Substitutions in a minibinder against CutA

The target is the divalent cation tolerance protein CutA from an unclassified Pseudonocardia.

Target sequence: MTLWEVSTATPTESDARALARSAVQAGLAAGAQVEGPVGSVFVHQGEYGEGQEWRVSLMTSEARRVALQGHLVECHVWENPQVTWRELGASDGCADWVERVTRAD

Starting binder: EALSEEDLALLARLYEEAGEVGDPEARALVFFLLAQPEDPGRLARAVLQRYREEGPRDGENPFEAFRRAFREVKREFFKDEYRRR

Modelled complex:
Amino acid sequence: MTLWEVSTATPTESDARALARSAVQAGLAAGAQVEGPVGSVFVHQGEYGEGQEWRVSLMTSEARRVALQGHLVECHVWENPQVTWRELGASDGCADWVERVTRAD
Amino acid sequence: EALSEEDLALLARLYEEAGEVGDPEARALVFFLLAQPEDPGRLARAVLQRYREEGPRDGENPFEAFRRAFREVKREFFKDEYRRR
């Protein structure tokens, strides 16, 4: 069973919390963490920039990973948000919990 | 301010129908509209009004029309942010 952390960042805490709540309530993620403010540095259209962002990290199963990614992109305030993902190792109880909460019914 | 009974009924119908056809992204979008902490009805009212006024286009099912209404309204609501990242 493959478990995933899916991540994005938003310009406000309210935006981050709306993404996290909706994903969890819809069963696309078993849990989420909102972290911030964090410093952000970037280049956009050839120009260096800095700002503050709020990071959203969500745990999900392979069954829901693509739907979760689509939800984050669709509901994001930015047109081309950074949505990234990585495989997680997890304890047996954690893996069972994530699979159970995100199981397709 | 608050969502009308008409708006709540429409959201509830969209939520239930998305569940019946197994469309988890449509269900999540309904939750997203309800999850707005500052003015929970503002975005939802605009999306539902757009959805009612435009309806499905060529070949769209109701959920495709709903998502299109959402994208149009989101672009208007977050115009500066939408263009940047």

All structures and binding outcomes here are predicted by computer, and none is measured.

1. The model says that Pro24Lys, Lys74Phe, Phe78Met and Tyr82His together greatly weaken the interface, leaving no reliable placement on the target. In the parent sequence, Lys74 in helix 4 hydrogen-bonds to the backbone of target Glu74 and His76, which a phenylalanine side chain cannot do. Phe78 and Tyr82 also lie against target Val77 and Glu79, respectively, so the cause is not isolated.

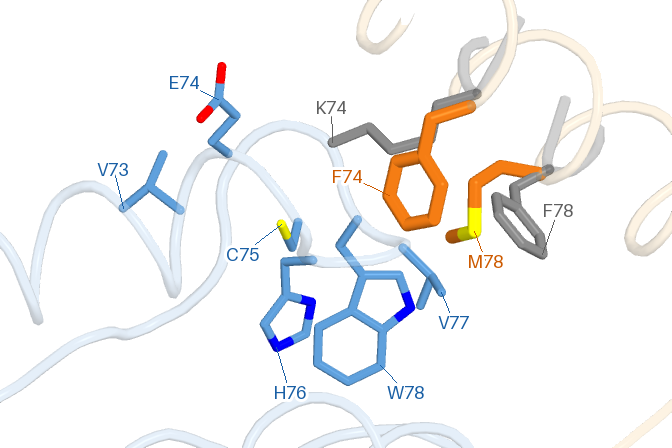
Lys74Phe and Phe78Met on the parent pose near target Val73 to Trp78, with old side chains gray, new ones orange and target residues blue. The close-ups each come from a single predicted structure, whose polar contacts are dashed; only those that persist from model to model count as bonds in the text.

2. The Lys74Leu, Tyr82Met variant is predicted to bind far more weakly than the parent sequence. Again no dependable pose emerges. Tyr82 hydrogen-bonds to the target through its backbone, which methionine could also supply, so the missing Lys74 amine is the likelier cause.

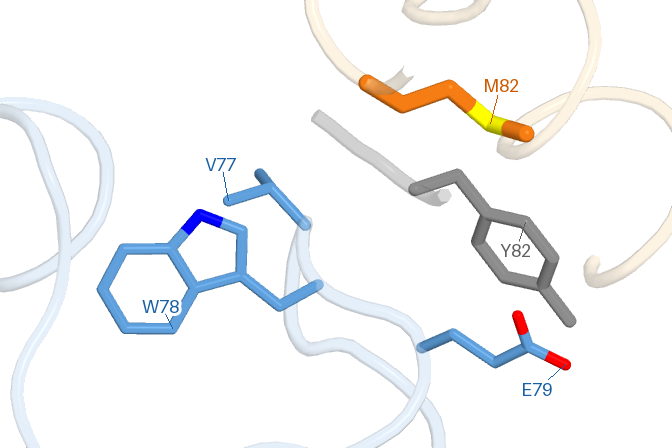
Tyr82Met on the parent pose, beside target Val77, Trp78 and Glu79.

3. The binder bearing Arg67Lys and Arg84Leu is predicted to stick less well than the parent sequence. Arg67 in helix 4 forms a salt bridge with target Glu74, whereas Lys67 holds no lasting contact. Position 84 only grazes the target either way, which suggests that the bridge needs arginine's reach and broad charged group.

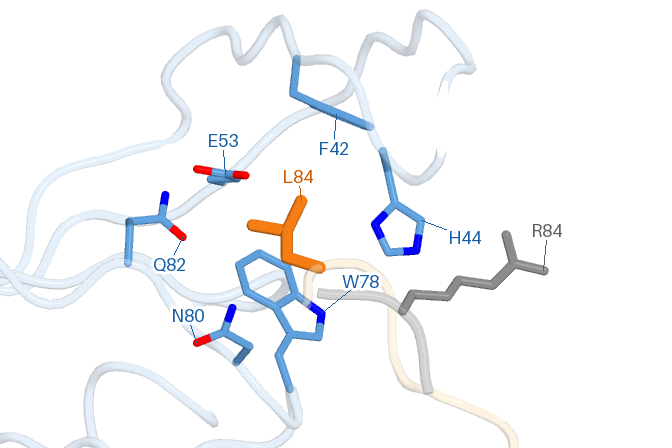
Arg84Leu near target His44, Trp78 and Asn80.

4. My guess from the model is that Glu25Ser, Phe31Thr, Phe32Ile and Arg85Ile weaken binding severely. In helix 2, Phe31 covers target Ser22, Gln25 and Ala26, and Phe32 rests against target Ala18, Leu19, Ser22 and Cys75. Thr31 loses contact, Ile32 reaches only Ala18, and Ile85 also disengages. The pose shifts, and Ser25 hydrogen-bonds to target His71. The short, branched replacements probably cannot fill the space the rings occupy.

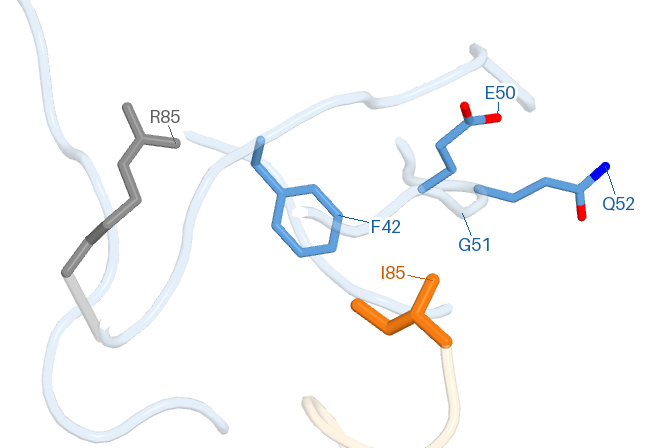
Arg85Ile near target Phe42 and Glu50 to Gln52, with the old binder laid onto the new pose.

5. The sequence containing Pro24Glu, Phe32Met, Tyr82Phe and Arg85Ala is expected to bind more loosely. Glu24 gains a salt bridge to target Arg64, but its loop neighbor Glu25 leaves target Ala67 and Gly70. Met32 touches the same residues as Phe32, Phe82 lies along target Val77 to Glu79, and Ala85 touches only target Asn80. With these mixed changes, the contacts single out no cause.

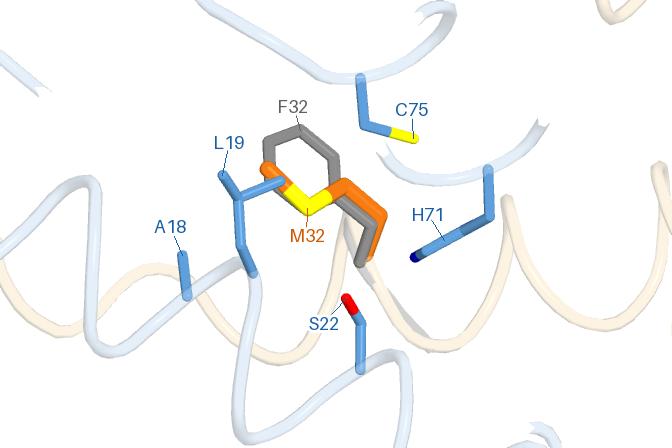
Phe32Met among target Ala18, Leu19, Ser22 and Cys75.

6. In a word, the prediction for Arg13Ser is neutral. This helix 1 position makes no sustained contact with the target as either residue. A hydrogen bond appears between binder Glu38 and target Ser14, without apparent benefit.

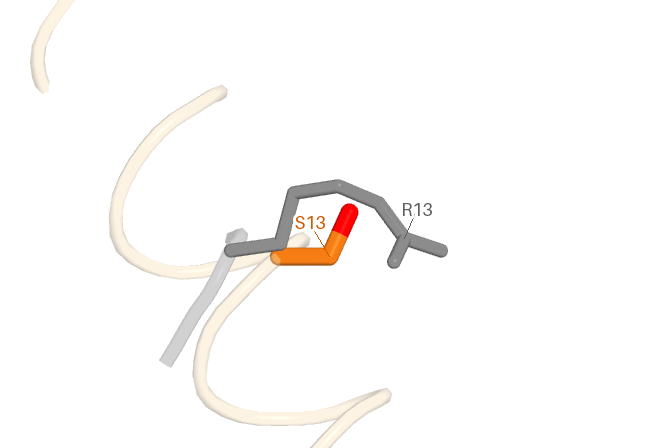
Arg13Ser, with no target residue close enough to draw.

7. The model says that Ala28Glu and Phe78Met leave the interface about as strong as before. Position 28 in helix 2 trades target His71 for Leu28, while the flexible, nonpolar Met78 keeps target Val77 and adds Trp78. Binder Ala35 and Pro37 gain packing, perhaps offsetting the loss of the Arg67 salt bridge. The parent sequence stays.

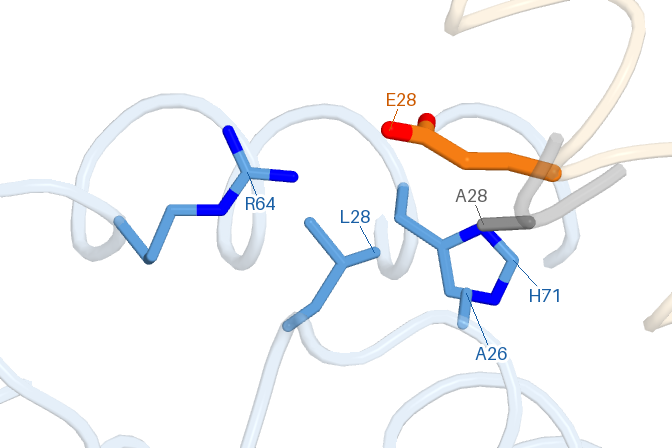
Ala28Glu near target Leu28, Arg64 and His71.

8. The Ala35Tyr, Phe78Lys, Tyr82Arg, Arg85Leu variant is expected to bind on par with the parent sequence. In a shifted pose, loop residue Tyr35 lies against target Arg21, Ser22 and Gln25, and Lys78 hydrogen-bonds to the backbone of target Val73, Glu74 and Trp78. Meanwhile, Arg82 disengages, Leu85 touches only target Asn80, and Lys74 loses its bond to target Glu74. Gains and losses seem to cancel, and nothing is carried forward.

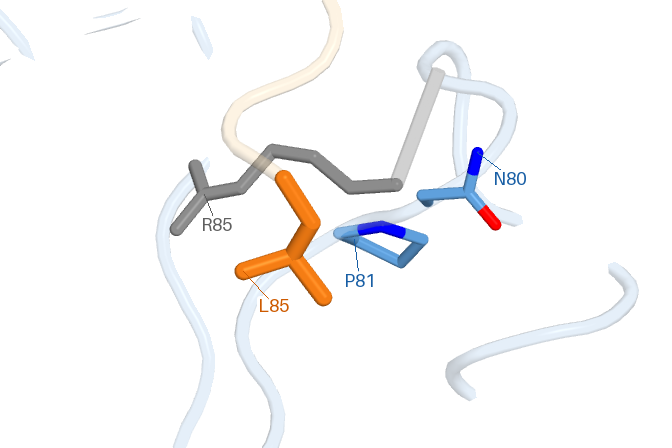
Arg85Leu near target Asn80 and Pro81, with the old binder laid onto the new pose.

9. The binder bearing Ala28Arg, Phe31Gly, Glu81Arg and Arg85Gln is modelled as sticking far worse, with no trustworthy pose. Glycine removes the Phe31 ring from the target helix and tends to loosen the binder's own helix. That is a plausible cause, though arginine may also crowd the spot where Ala28 meets target His71.

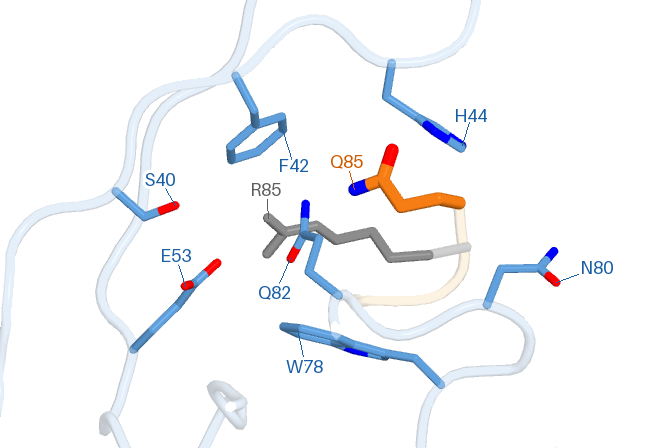
Arg85Gln on the parent pose, near target Glu53, Trp78, Asn80 and Gln82.

10. My guess from the prediction is that Leu29Trp, Phe32Tyr, Lys74Glu and Phe78Ala weaken binding drastically. The model cannot settle on a pose. Binder Glu74 replaces a hydrogen-bond donor with a negative charge near target backbone carbonyls, and Ala78 has little surface to offer target Val77. Either could account for the result, as could the bulk of Trp29.

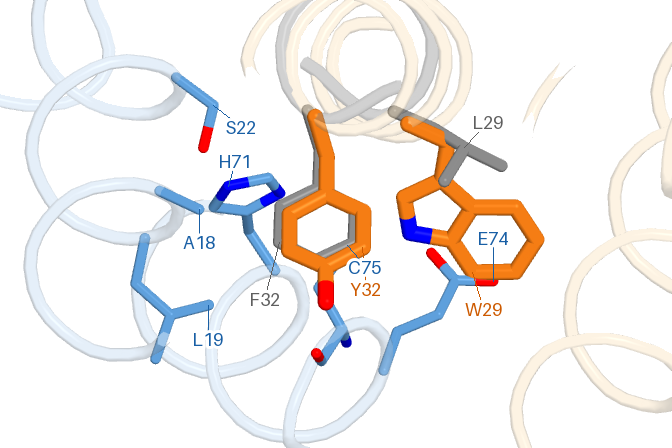
Phe32Tyr and Leu29Trp on the parent pose, near target Leu19, His71 and Cys75.

11. The sequence containing Leu29Phe, Phe32Trp, Glu38Ala and Glu81Leu is predicted to bind much more loosely, and its placement is uncertain. Leu29 only brushes target His71 and Cys75, next to the patch Phe32 occupies. Enlarging both may overfill this space, though the loss of the glutamates is not tested separately.

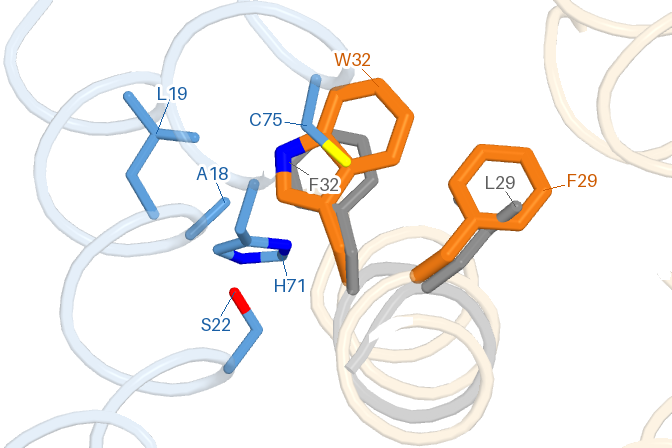
Phe32Trp and Leu29Phe near target Leu19, His71 and Cys75.

12. Summed up briefly, the computed outcome of Phe32Gly is much worse. This substitution alone leaves no credible pose. The ring's packing against target Ala18, Leu19, Ser22 and Cys75 appears to anchor the binder, although glycine may also destabilize helix 2.

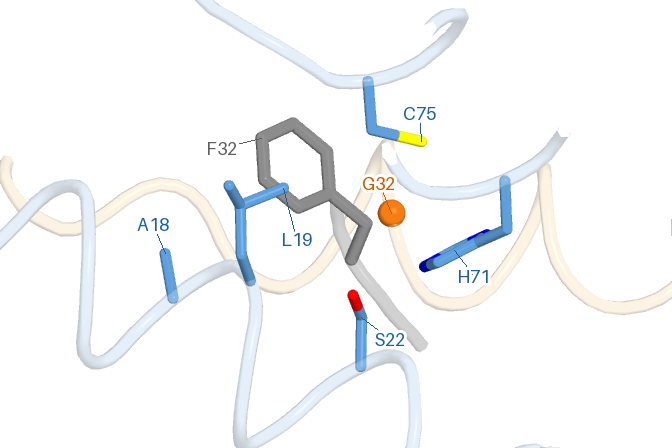
Phe32Gly beside target Ala18, Leu19, Ser22 and Cys75.

13. The model says that Arg85Gln leaves interface strength essentially intact. The terminal Arg85 forms a salt bridge with target Glu53, lies against Trp78 and hydrogen-bonds to Asn80 and Gln82. Gln85 merely skims target His44 and Asn80, so those contacts evidently add little, perhaps because a chain end is mobile. The parent sequence stays.

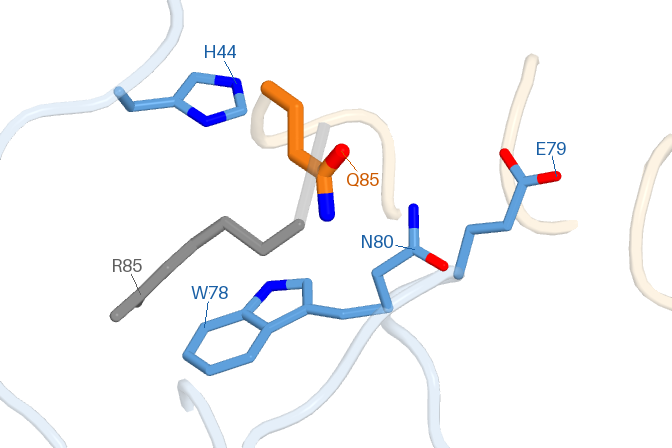
Arg85Gln near target His44, Trp78 and Asn80, with the old binder laid onto the new pose.

14. The Phe32Tyr, Glu54Gln variant is predicted to bind more strongly, and it becomes the parent sequence. Tyr32 keeps target Ala18, Leu19 and Cys75, gives up Ser22, and hydrogen-bonds to the Cys75 backbone. Position 54 in helix 3 stays off the target, while the backbone of binder Arg84 gains a bond to target His44. The hydroxyl may help, but neither substitution is isolated. Tyr32 alone is now an unlikely explanation for variant 10.

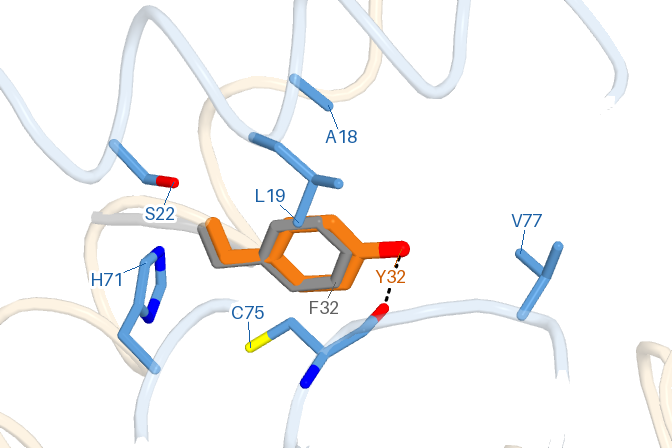
Phe32Tyr near target Ala18, Leu19 and Cys75.

15. The binder bearing Arg67Glu and Phe70Leu is expected to stick far worse than the parent sequence. No convincing pose remains. Glu67 turns the salt bridge with target Glu74 into a likely repulsion, and Leu70 offers less surface than the ring that covers target Glu74 and Cys75. Both may contribute.

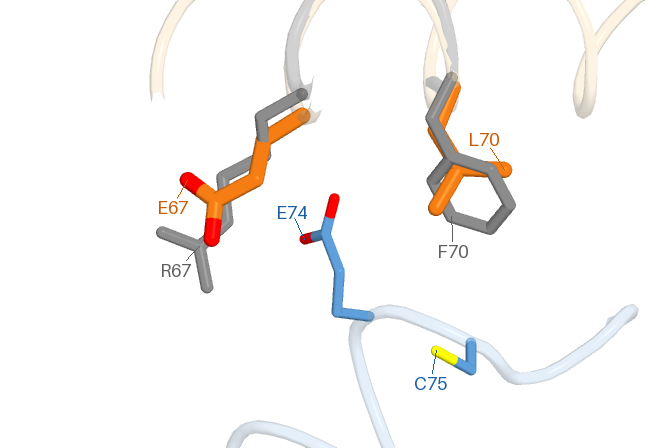
Phe70Leu and Arg67Glu beside target Glu74 and Cys75.

16. My guess from the model is that Pro37Val leaves binding roughly unchanged. Loop residue Pro37 hardly reaches target Ser14 and Arg21, while Val37 rests against Ser14 and Arg17. This polar edge seems to reward extra packing little, and the substitution is not kept here.

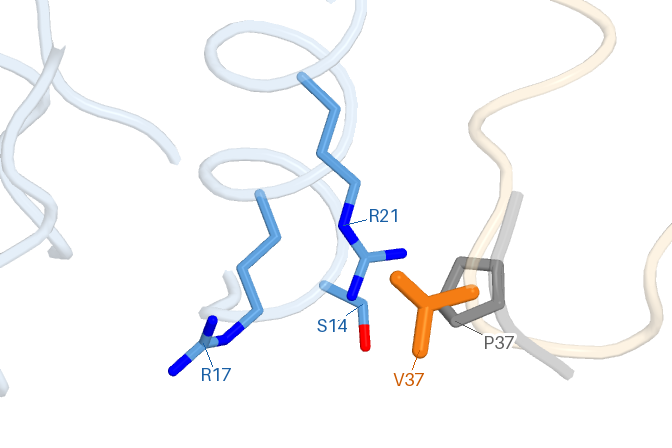
Pro37Val near target Ser14, Arg17 and Arg21.

17. The sequence containing Tyr32Phe, Pro37Val, Tyr82Leu and Arg83Glu is predicted to bind more tightly, and all four substitutions carry forward. Phe32 gives up the hydrogen bond and regains target Ser22, so the hydroxyl is dispensable. Val37 and binder Glu38 meet target Ser14. Leu82 keeps the packing on target Trp78 and Glu79 without Tyr82's hydrogen bond, and the Glu83 backbone bonds to target His44. Since Val37 alone is neutral, the gain probably involves the other changes.

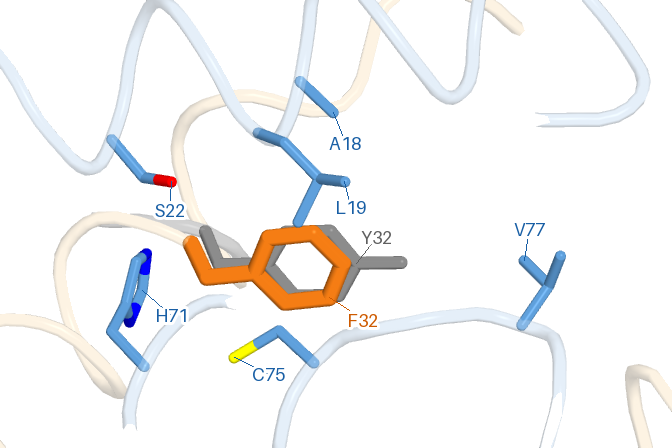
Tyr32Phe near target Ala18, Leu19, Ser22 and Cys75.

18. If I had to sum up the prediction for Glu25Tyr in a word, it would be better. Glu25 touches target Ala67 and Gly70 but sits near the like charge of target Glu74. Tyr25 removes that charge and extends the packing to His71 and Glu74. The small alanine and glycine likely leave a flat stretch of helix that suits a ring. This variant becomes the parent sequence.

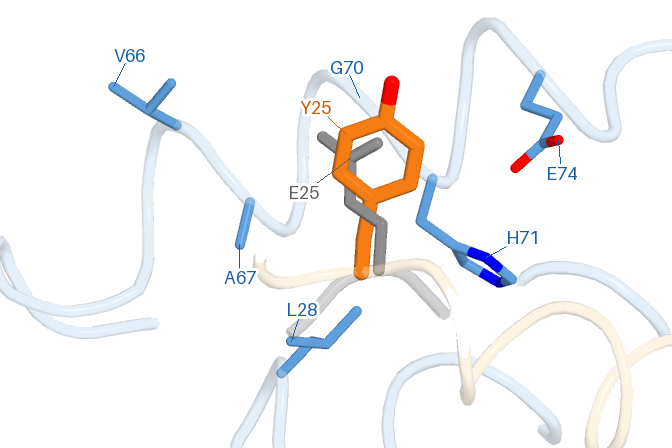
Glu25Tyr beside target Ala67, Gly70, His71 and Glu74.

19. The model says that Phe78Tyr leaves the interface about as strong as in the parent sequence. Either ring rests on target Val77, and the hydroxyl finds no target partner. Phe78 stays.

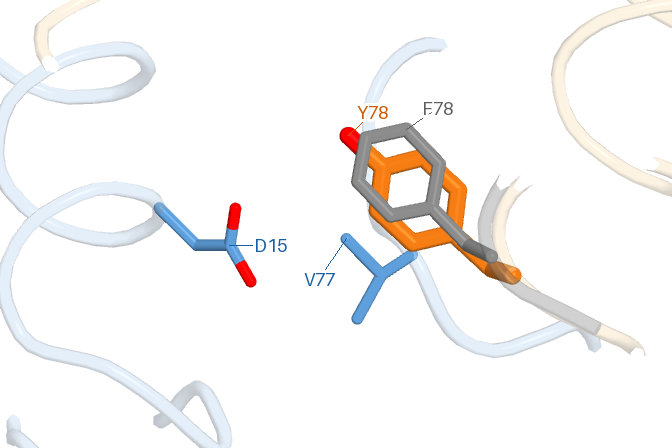
Phe78Tyr near target Asp15 and Val77.

The best design is variant 18, which differs from the start by Glu25Tyr, Pro37Val, Glu54Gln, Tyr82Leu and Arg83Glu. Its predicted binding is far stronger, and its interface is modelled with confidence.

Final binder: EALSEEDLALLARLYEEAGEVGDPYARALVFFLLAQVEDPGRLARAVLQRYREQGPRDGENPFEAFRRAFREVKREFFKDELERR

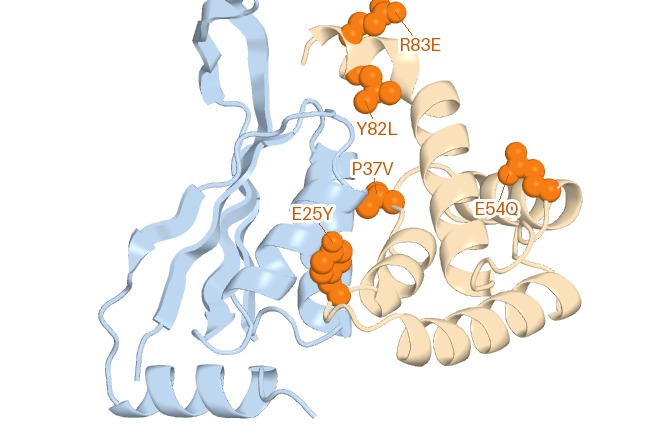
The final complex, with the target pale blue, the binder pale orange and side chains that differ from the start as orange spheres.

The predictions favor aromatic packing on the target's helices. Binder position 32 suits phenylalanine or tyrosine against target Ala18, Leu19 and Cys75, and position 25 suits tyrosine over target Ala67 to Glu74. They also favor keeping binder Phe31 against target Ser22 to Ala26, Phe70 against target Cys75, Arg67 paired with target Glu74, and Lys74 bonding to the target backbone, although that evidence comes from combined substitutions.

Binder positions 78 and 82 accommodate nonpolar side chains along target Val77 to Glu79, with some latitude, while positions 13, 37 and 85 matter little in the substitutions tested singly. The predictions argue against small residues at binder positions 31 and 32, replacing Lys74, and negative charge facing target Glu74, and they suggest caution with added bulk at binder position 29.